# An antibody interface on a bacterial VOC domain protein

The target is a bacterial VOC domain-containing protein, possibly one domain of a longer chain. Its site consists mostly of loops, bordered by a few strand residues.

Target sequence: MTTANGVTLDFATVDIDIPVQHYAFLVSEDEFDAILARLVEGGIPVQADPQGRHPGRINRNDGGRGVYFSDPSGHGMEAFTRPYGSDPSSPLNGVTQDVPGAR

Starting antibody Fv: VH: EVQLVESGGGLVQPGRSLRLSCAASGFTFSEYLMHWVRQVPGKGLEWVSGINVNGSMIGYVKSVKGRFTISRDNAKNSLYLQMNSLRAEDTALYYCVKDDYDDDTGIQNFSWGQGTLVTVSS VL: DIQMTQSPSTLSASVGDRVTITCRASQSVYTYLAWYQQKPGKAPKFLIYKASNLSRGTPSRFSGSGDGTEFSLTISSLQPDDFATYYCLESKFIVFTFGQGTKVEIK

Modelled complex:
């Protein structure tokens, strides 16, 4: 299946492997950039982890990027660029990064 | 040294309300995610609710959602749990819990208070 | 909310026995699974993070394994200090979920 080219969050799904309460999407770096831009433009809060320990930030887990947010219905959403556990020795594990303009 | 002191527990009838408080000291309260965890004496642990540093993210276990409200006052170093419509199954020792998650290692540790007992009985 | 099912609920064993406790999640929690030990009247003690990594101070006889929905904690040779109740905890989602606990008792 051709991946929906990205992403507006209510429009693109590249992988859904969890129940309705939480959707997790493995995306390309370009798709991730598009998702972030839409979240910022829409004023949608972003988090680096599901518990929001670092509001307005993304994570760098496994040397990639990851973001948590809510869809318009209140479902938990996650996009990330590297599979979970794919680089457990990355020096970027545990690092978070500001998203300019995010809430 | 981290100190978490719970108060507000007691004996109440079903359908009534209680408000738990937790006074925190020995750390910068506003920088940490906080939780309520309960345990029926002699039974297992149950996570009840959690709140992030600015209150923008709040979670509840399904059995209390809509009845309990977690809140924090960072100026007073205090965590609260408003418990409405109490039921017998809410009877437990309620712990105030500091989230000691370490971003660098991924270690999920906690600092625990002594607990305050809530008994819901006719 | 995720269901976390531990088995067994109670386990009787002797010093020196190999003990295995399992924890099953109703949906994938990836490796966001930790193990804790609790003795009566005490706060839970942290043992294992990310399913398989021993915390500093956890004896090497403890090991964890698993990923996704199935996890285990193994004590290779049970010691007197290991008689306690053990909990798994998932922390992948907004709601944290403990398993119901496994009490390890002396036989």
């Amino acid at each position: 299946m051709t991946t929906a080219n990205g992403v507006t969050l209510d429009f693109a799904t590249v992988d859904i492997d969890i129940p309705v309460q939480h959707y997790a999407f493995l995306v390309s770096e370009d798709e991730f950039d598009a998702i972030l831009a839409r979240l910022v433009e829409g004023g949608i809060p972003v988090q680096a982890d599901p518990q929001g320990r670092h509001p307005g930030r993304i994570n760098r887990n496994d040397g990639g990027r990851g973001v948590y947010f809510s869809d318009p219905s209140g479902h938990g959403m996650e996009a990330f660029t590297r599979p979970y556990g794919s680089d457990p020795s990355s020096p970027l594990n545990g690092v978070t990064q500001d998203v300019p303009g995010a809430r | 040294e981290v100190q978490l002191v719970e108060s507000g527990g007691g004996l109440v009838q079903p359908g009534r309300s209680l408000r738990l408080s937790c006074a925190a000291s020995g750390f910068t309260f506003s920088e940490y995610l906080m939780h309520w965890v309960r345990q029926v004496p002699g039974k297992g642990l149950e996570w009840v609710s959690g709140i992030n540093v600015n209150g923008s993210m709040i979670g509840y276990v399904k059995s209390v959602k809509g009845r309990f409200t977690i809140s924090r006052d960072n100026a007073k170093n205090s965590l609260y749990l408003q418990m409405n419509s109490l039921r017998a199954e809410d009877t437990a020792l309620y712990y105030c819990v500091k989230d000691d998650y370490d971003d660098d290692t991924g270690i999920q540790n906690f600092s625990w208070g002594q607990g305050t007992l809530v008994t819901v009985s006719s | 909310d995720i269901q976390m099912t531990q088995s067994p609920s109670t386990l009787s064993a002797s010093v020196g026995d190999r003990v295995t406790i399992t924890c099953r999640a109703s949906q994938s929690v990836y490796t966001y699974l930790a193990w804790y030990q609790q003795k009566p009247g005490k706060a839970p003690k942290f043992l294992i993070y990310k399913a398989s990594n021993l915390s500093r101070g956890t004896p090497s006889r403890f090991s964890g394994s698993g990923d996704g929905t199935e996890f285990s904690l193994t004590i290779s040779s049970l010691q007197p200090d290991d008689f306690a109740t053990y909990y798994c905890l998932e922390s992948k989602f907004i709601v944290f979920t403990f398993g119901q606990g496994t009490k390890v008792e002396i036989k």

Every structure and outcome here is computed, and none has been checked by experiment. Numbering runs sequentially along each chain, without an antibody scheme. Binder residues are marked heavy or light, and unmarked residues belong to the target.

The starting design sits over the target loop from Gln47 to Pro55. Its heavy chain surrounds Arg53 and reaches His54 and Pro55, while light CDR3 meets Gln51 and His22. This design is the current lead until a variant improves on it, and each variant is built from the lead of the moment.

## Around His54 and Gln47

The first variant combines heavy D103S, light Y30H and light F96Y. In the current lead, heavy Asp103 hydrogen-bonds to His54 and rests against it, light Tyr30 touches Tyr84, and light Phe96 lies against Gln51. The binder is predicted to be looser than the lead.

Neither heavy Ser103 nor light His30 holds a steady contact. Light Tyr96 gains a hydrogen bond to Arg53, while heavy Gln108 loses its own. Serine may be too short to reach His54, although any of these changes could contribute.

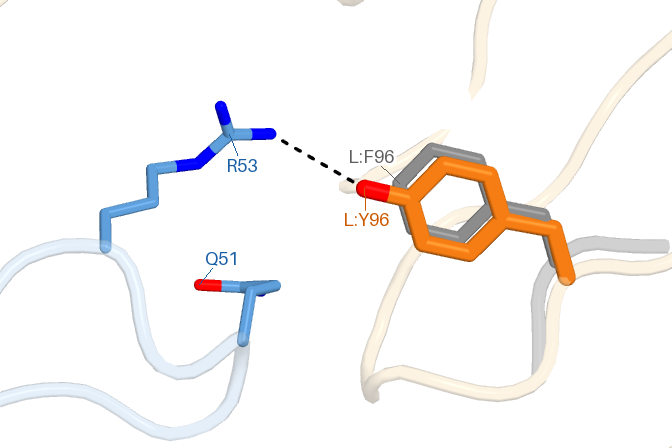
Light F96Y, with the old binder laid onto the new pose, shows the old side chain in gray, the new in orange, and target Gln51 and Arg53 in blue. Dashes in these pictures mark polar contacts in a single prediction; the text follows the consensus of the predictions, so the two can differ.

Next come heavy M57S, heavy D103T and light I94V. Heavy Met57 leans on Gln47, heavy Asp103 holds His54, and light Ile94 grazes Pro50 and Gln51. With these substitutions, the modelled complex seems more loosely bound.

Heavy Ser57 hydrogen-bonds to the Gln51 backbone, heavy Thr103 keeps the His54 contacts and adds Gly94, and light Val94 settles against Pro50. These reasonable-looking contacts do not explain the decline.

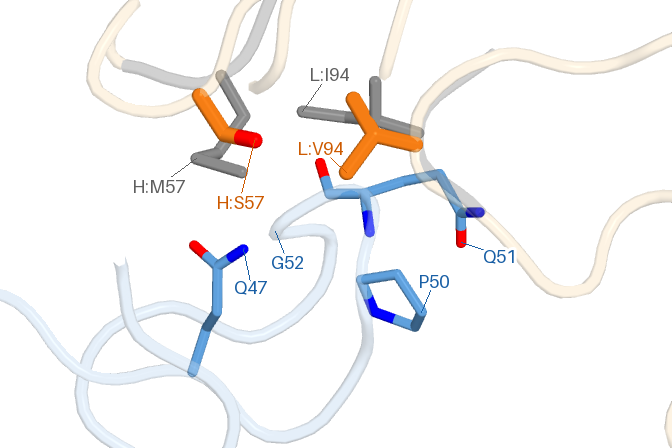
Heavy M57S and light I94V appear with target Gln47, Pro50, Gln51 and Gly52.

Heavy S56A and light Y30F each remove a hydroxyl. Heavy Ser56 only brushes Gln47 and Pro55, while light Tyr30 rests on Tyr84. The calculation suggests essentially unchanged binding, and the lead stays.

Heavy Ala56 now touches Pro45, and light Phe30 has no stable partner. A small gain may offset a small loss, or neither contact may matter much.

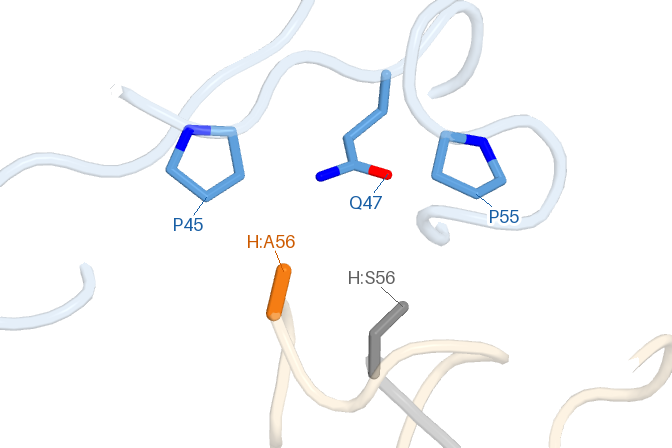
Heavy S56A appears with target Pro45, Gln47 and Pro55.

## Light CDR3 beside His22 and Gln51

Heavy M57G is paired with light F93P. Heavy Met57 contacts Gln47, while light Phe93 lies against His22 and hydrogen-bonds to Gln51 through its backbone. The binder is expected to be far looser than the current lead.

No reliable pose emerges, so new contacts cannot be read. Proline lacks a backbone NH and restricts loop shape, whereas glycine adds flexibility, so either could unsettle its loop.

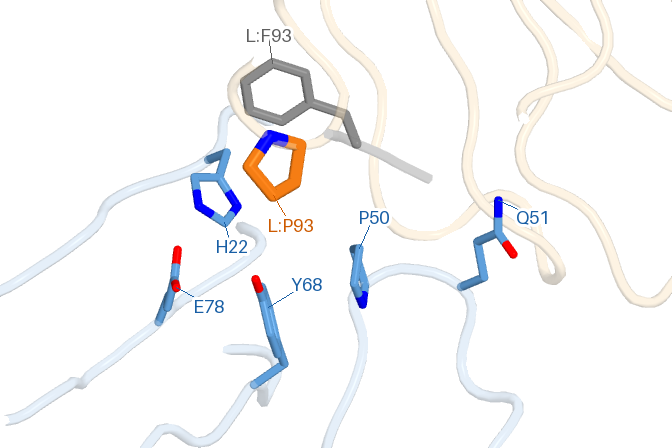
Light F93P is shown with target His22, Pro50, Gln51, Tyr68 and Glu78.

Another variant carries heavy D103H, light F93V and light F96Y, replacing residues that touch His54, His22 and Gln51, respectively. With all three, the predicted complex seems much more loosely bound.

Its placement is again uncertain. Disturbing the contacts on both sides of Arg53 at once may be too much, but no single substitution can be blamed.

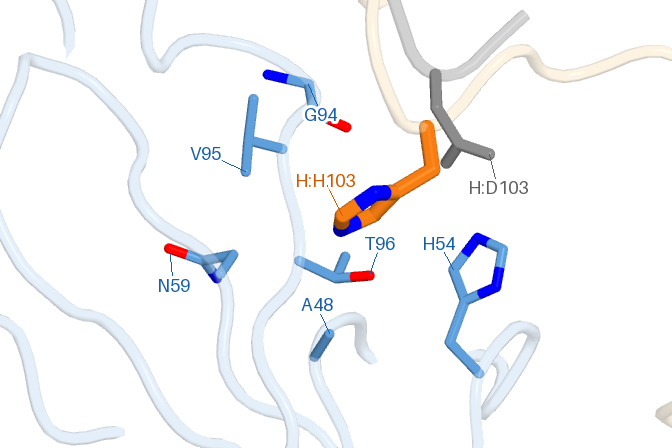
Heavy D103H is laid onto the earlier design's pose near target His54, Asn59 and Gly94.

Heavy V53P comes with light K92F. Heavy Val53 touches Pro55. Light Lys92 forms a salt bridge with Glu78, hydrogen-bonds to Tyr68 and Tyr84, and also lies against Tyr84. Modelling the pair suggests better binding, and this variant becomes the current lead.

Heavy Pro53 contacts both Arg53 and Pro55. Light Phe92 meets His22 and makes a backbone hydrogen bond to Gln51, while light Phe93 gains Gly76. Exposed polar contacts compete with water, so the lysine's network may be worth less than it looks. An aromatic ring against histidine and a loop stiffened by proline are both plausible sources of the gain.

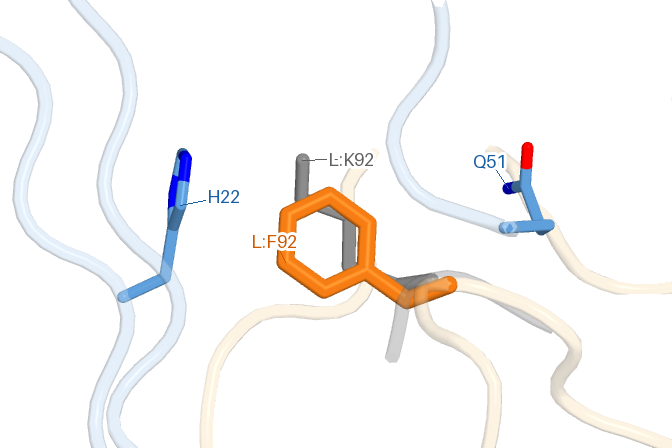
Light K92F appears with target His22 and Gln51, with the old binder laid onto the new pose.

## The surroundings of Arg53

Heavy L33R and light Y32E introduce opposite charges. Heavy Leu33 rests against Arg53, and light Tyr32 skims Pro50 and Gln51. The binder is predicted to be much looser than the current lead.

Heavy Arg33 hydrogen-bonds to the Gln51 backbone in place of the Arg53 contact, light Glu32 finds no lasting partner, and heavy Met57 loses a contact with Gln51. A positive charge beside the target's arginine is probably unfavorable, though the glutamate may also cost something.

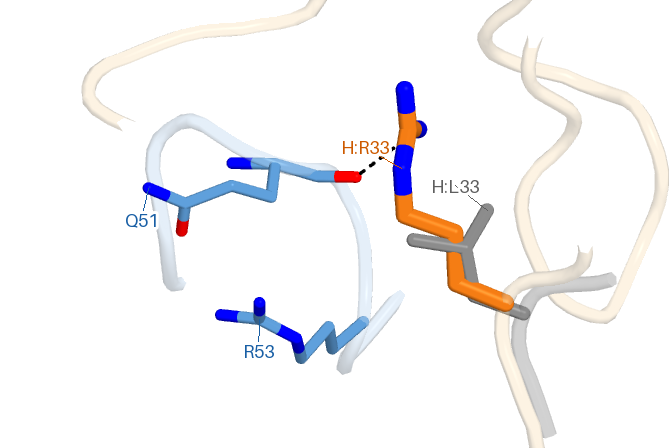
Heavy L33R is shown with target Gln51 and Arg53.

The next combination is heavy L33F, heavy D99N and light Y30M. Heavy Leu33 flanks Arg53, heavy Asp99 forms a salt bridge with it, and light Tyr30 now just grazes His22. With these changes, the computed complex seems far more loosely bound.

The pose is too uncertain to interpret. Asparagine has nearly the shape of aspartate but no charge, so it cannot keep the salt bridge, and phenylalanine may crowd the same arginine.

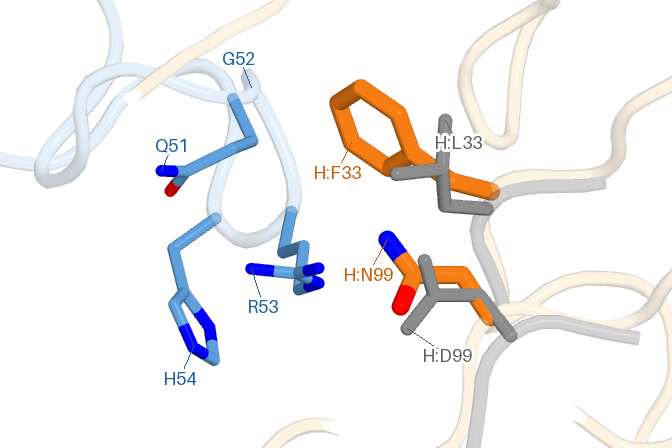
Heavy L33F and D99N are laid onto the earlier design's pose beside target Gln51, Gly52, Arg53 and His54.

## Heavy CDR2 and light CDR3

Heavy Y32H, heavy M57L and light F93M arrive together. Heavy Tyr32 has no steady target contact, heavy Met57 touches Gln47 and Gln51, and light Phe93 lies against Pro50 and Gly76. The calculation suggests better binding, so all three pass into the current lead.

Heavy His32 still has no regular partner, heavy Leu57 keeps Gln47, and light Met93 rests on His22. Flexible methionine may fit beside light Phe92 more easily than a second ring does, but its contribution is not isolated.

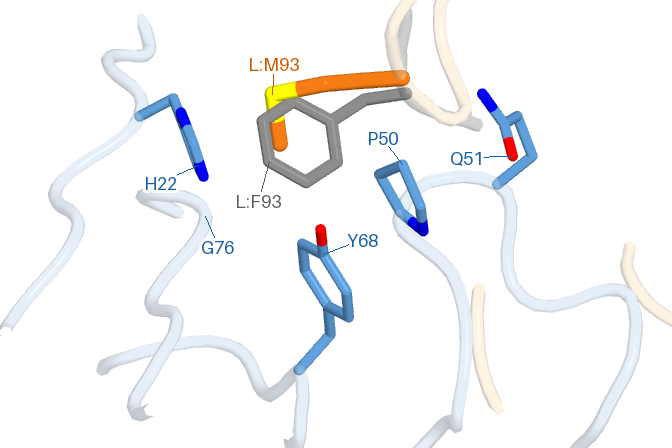
Light F93M appears with target His22, Pro50, Gln51, Tyr68 and Gly76.

Heavy N52S is tried with light M93Y. Heavy Asn52 sits against Gly52 and hydrogen-bonds to its backbone and to Gln47, while light Met93 contacts His22. The binder is expected to be far looser than the current lead.

The model cannot place it reliably. Serine may fall short of the asparagine's partners, or tyrosine may be awkward near His22. Ring bulk alone is a weak explanation, since earlier leads accommodate phenylalanine there.

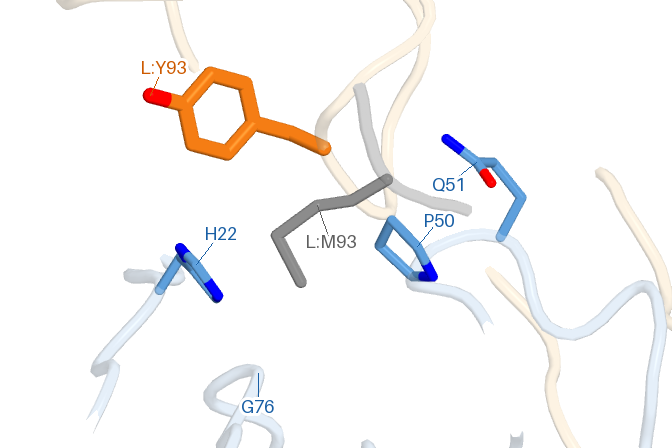
Light M93Y is laid onto the earlier design's pose with target His22, Pro50, Gln51 and Gly76.

Heavy S56L and light I94L each introduce leucine. Heavy Ser56 at this stage touches Pro45 and hydrogen-bonds to Gln47, while light Ile94 brushes Pro50 and Gln51. With both leucines, the modelled complex seems more tightly bound, and the variant becomes the current lead.

Heavy Leu56 gives up the hydrogen bond but spans Pro45 and Arg103. Light Leu94 remains peripheral, although light Phe92 gains Pro50. The benefit may come from covering more nonpolar surface, which proline rings and the carbon stem of arginine both offer.

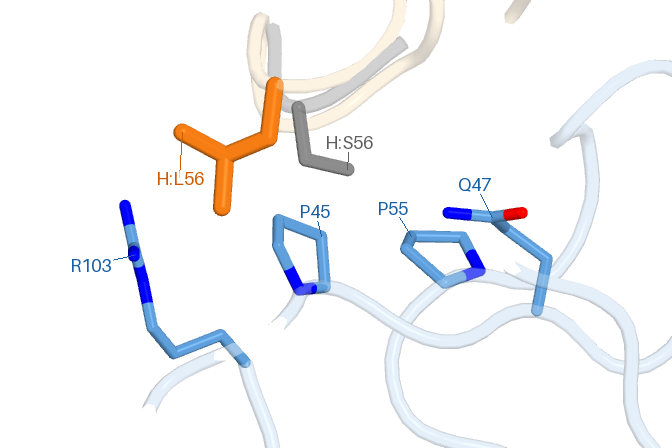
Heavy S56L is shown with target Pro45, Gln47, Pro55 and Arg103.

Heavy N52L, heavy L56M and light S91Y follow. Heavy Asn52 hydrogen-bonds to the Gly52 backbone, heavy Leu56 covers Pro45 and Arg103, and the backbone of light Ser91 bonds to Gln51. Modelling suggests much poorer binding.

There is no dependable pose to inspect. Leucine cannot make the asparagine's side-chain hydrogen bond, and tyrosine may not fit where serine sits. Both replacements of heavy Asn52 accompany large predicted losses, which hints that its amide matters.

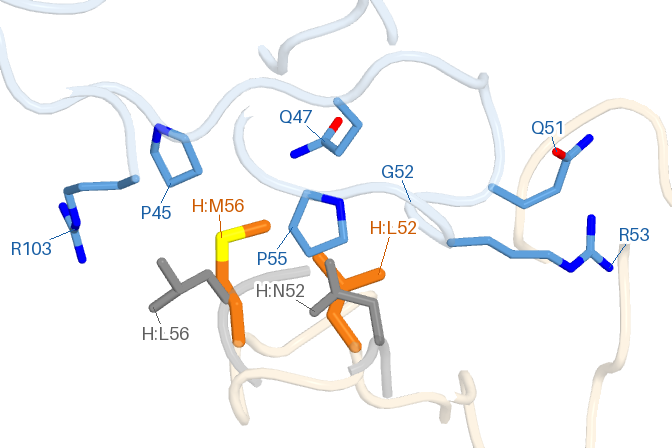
Heavy N52L and L56M are laid onto the earlier design's pose near target Pro45, Gln47, Gly52 and Arg103.

## From Arg53 to Pro55 and across to Pro45

Heavy N54K, heavy D103E and light Y30Q make up another variant. Heavy Asn54 touches Pro55, heavy Asp103 holds His54, and light Tyr30 skims His22. The binder is predicted to be looser than the current lead.

Heavy Lys54 and heavy Glu103 preserve their predecessors' contacts, light Gln30 grazes His22 and Tyr84, and light Tyr32 gains Gln51. The contacts offer no clear reason for the loss.

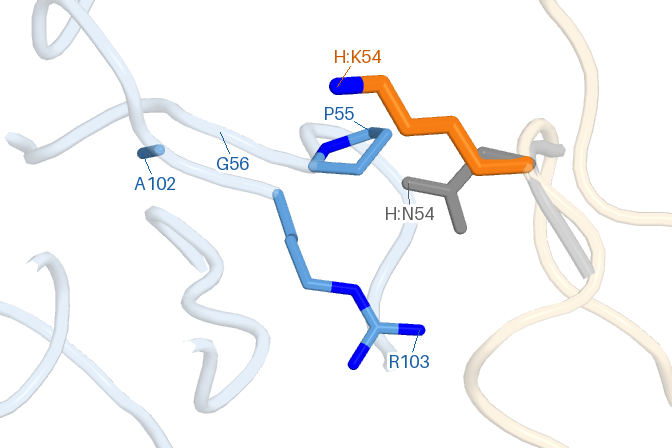
Heavy N54K appears with target Pro55, Gly56, Ala102 and Arg103.

Heavy L33P and heavy Y101F are combined with light Y30Q. Heavy Leu33 and heavy Tyr101 both press against Arg53, while light Tyr30 hardly reaches His22. With these substitutions, the computed complex seems far more loosely bound.

Heavy Pro33 still touches Arg53, but heavy Phe101 and light Gln30 have no steady contacts. Heavy Gln108 loses its bond to Arg53, heavy Asp103 its packing with His54, and light Phe92 its contact with Pro50. Such scattered losses suggest that the fit around the whole target loop shifts.

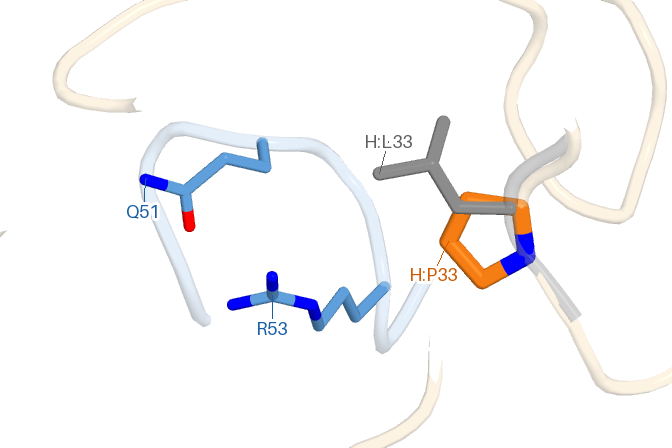
Heavy L33P is shown with target Gln51 and Arg53.

Heavy P53V and heavy L56S restore two starting residues. Heavy Pro53 contacts Arg53 and Pro55, and heavy Leu56 contacts Pro45 and Arg103. The calculation suggests poorer binding.

Heavy Val53 keeps only Pro55, heavy Ser56 no longer reaches Arg103, and heavy Asp103 loses its packing with His54. Hydrogen bonds to Gln47 return from heavy Ser56 and heavy Asn52 but apparently do not compensate. Because the light chain is unchanged, this supports the proline and leucine as a pair, without separating them.

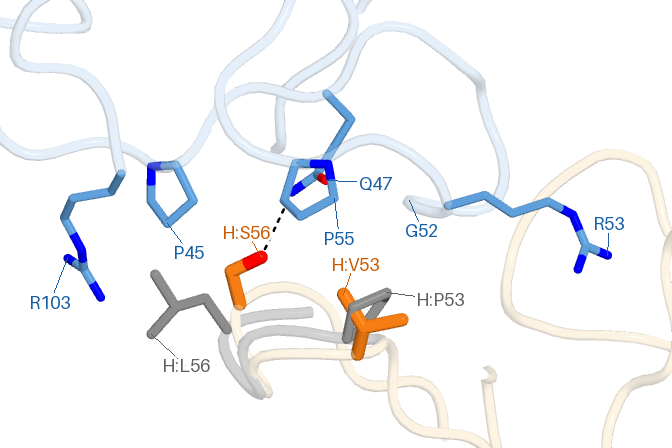
Heavy L56S and P53V appear with target Pro45, Gln47, Arg53, Pro55 and Arg103.

Heavy L56I and heavy D103N are joined by light S91E. Heavy Leu56 spans Pro45 and Arg103, heavy Asp103 bonds to His54, and light Ser91 bonds through its backbone to Gln51. The binder is expected to be looser than the current lead.

Heavy Ile56 keeps both partners, light Glu91 retains the backbone bond and adds a salt bridge to Arg53, and light Tyr32 gains Pro50. However, heavy Asn103 only brushes His54, and heavy Gln108 loses its bond to Arg53. The new salt bridge may come at the expense of the existing network.

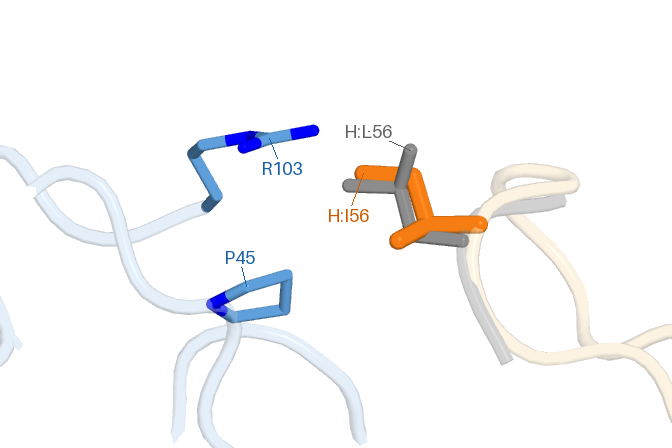
Heavy L56I is shown with target Pro45 and Arg103.

## The interface as a whole

The best design carries heavy Y32H, V53P, S56L and M57L with light K92F, F93M and I94L. It is predicted to bind far better than the start, and its interface is confidently modelled.

Final design: VH: EVQLVESGGGLVQPGRSLRLSCAASGFTFSEHLMHWVRQVPGKGLEWVSGINPNGLLIGYVKSVKGRFTISRDNAKNSLYLQMNSLRAEDTALYYCVKDDYDDDTGIQNFSWGQGTLVTVSS VL: DIQMTQSPSTLSASVGDRVTITCRASQSVYTYLAWYQQKPGKAPKFLIYKASNLSRGTPSRFSGSGDGTEFSLTISSLQPDDFATYYCLESFMLVFTFGQGTKVEIK

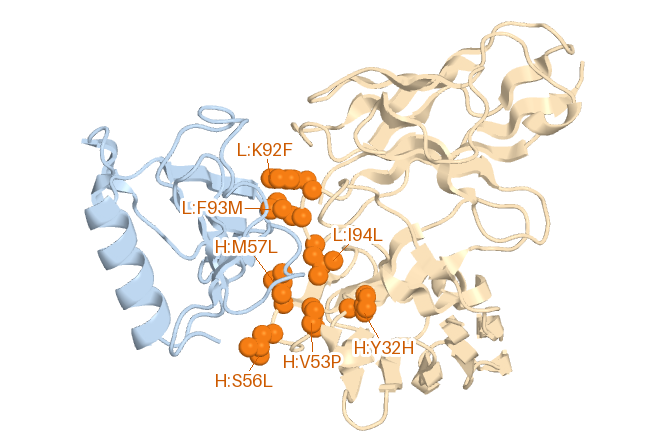
The whole final complex shows the target in pale blue, the binder in pale orange, and side chains that differ from the start as orange spheres.

The predictions favor keeping the starting contacts around Arg53: an acid at heavy Asp99, a hydrogen-bonding amide at heavy Gln108, and packing from heavy Leu33 and heavy Tyr101. Nearby, they favor heavy Asn52 for the Gly52 backbone and heavy Asp103 for His54. Small light Ser91 and aromatic light Phe96 meet Gln51, heavy Asn54 touches Pro55, and heavy Lys62 in the framework adds an untested salt bridge to Asp17.

Around this polar center, the predictions favor nonpolar side chains. Heavy Pro53 lies against Arg53 and Pro55, heavy Leu56 spans Pro45 and Arg103, light Phe92 covers His22 and Pro50, and light Met93 also rests on His22.

Because every variant changes several residues, the warnings are inferences too. The largest predicted losses accompany replacing heavy Leu33 or heavy Asn52, neutralizing heavy Asp99, or putting proline, valine or tyrosine at light position 93. Extra polar contacts that displace an existing partner of Arg53 also appear best avoided.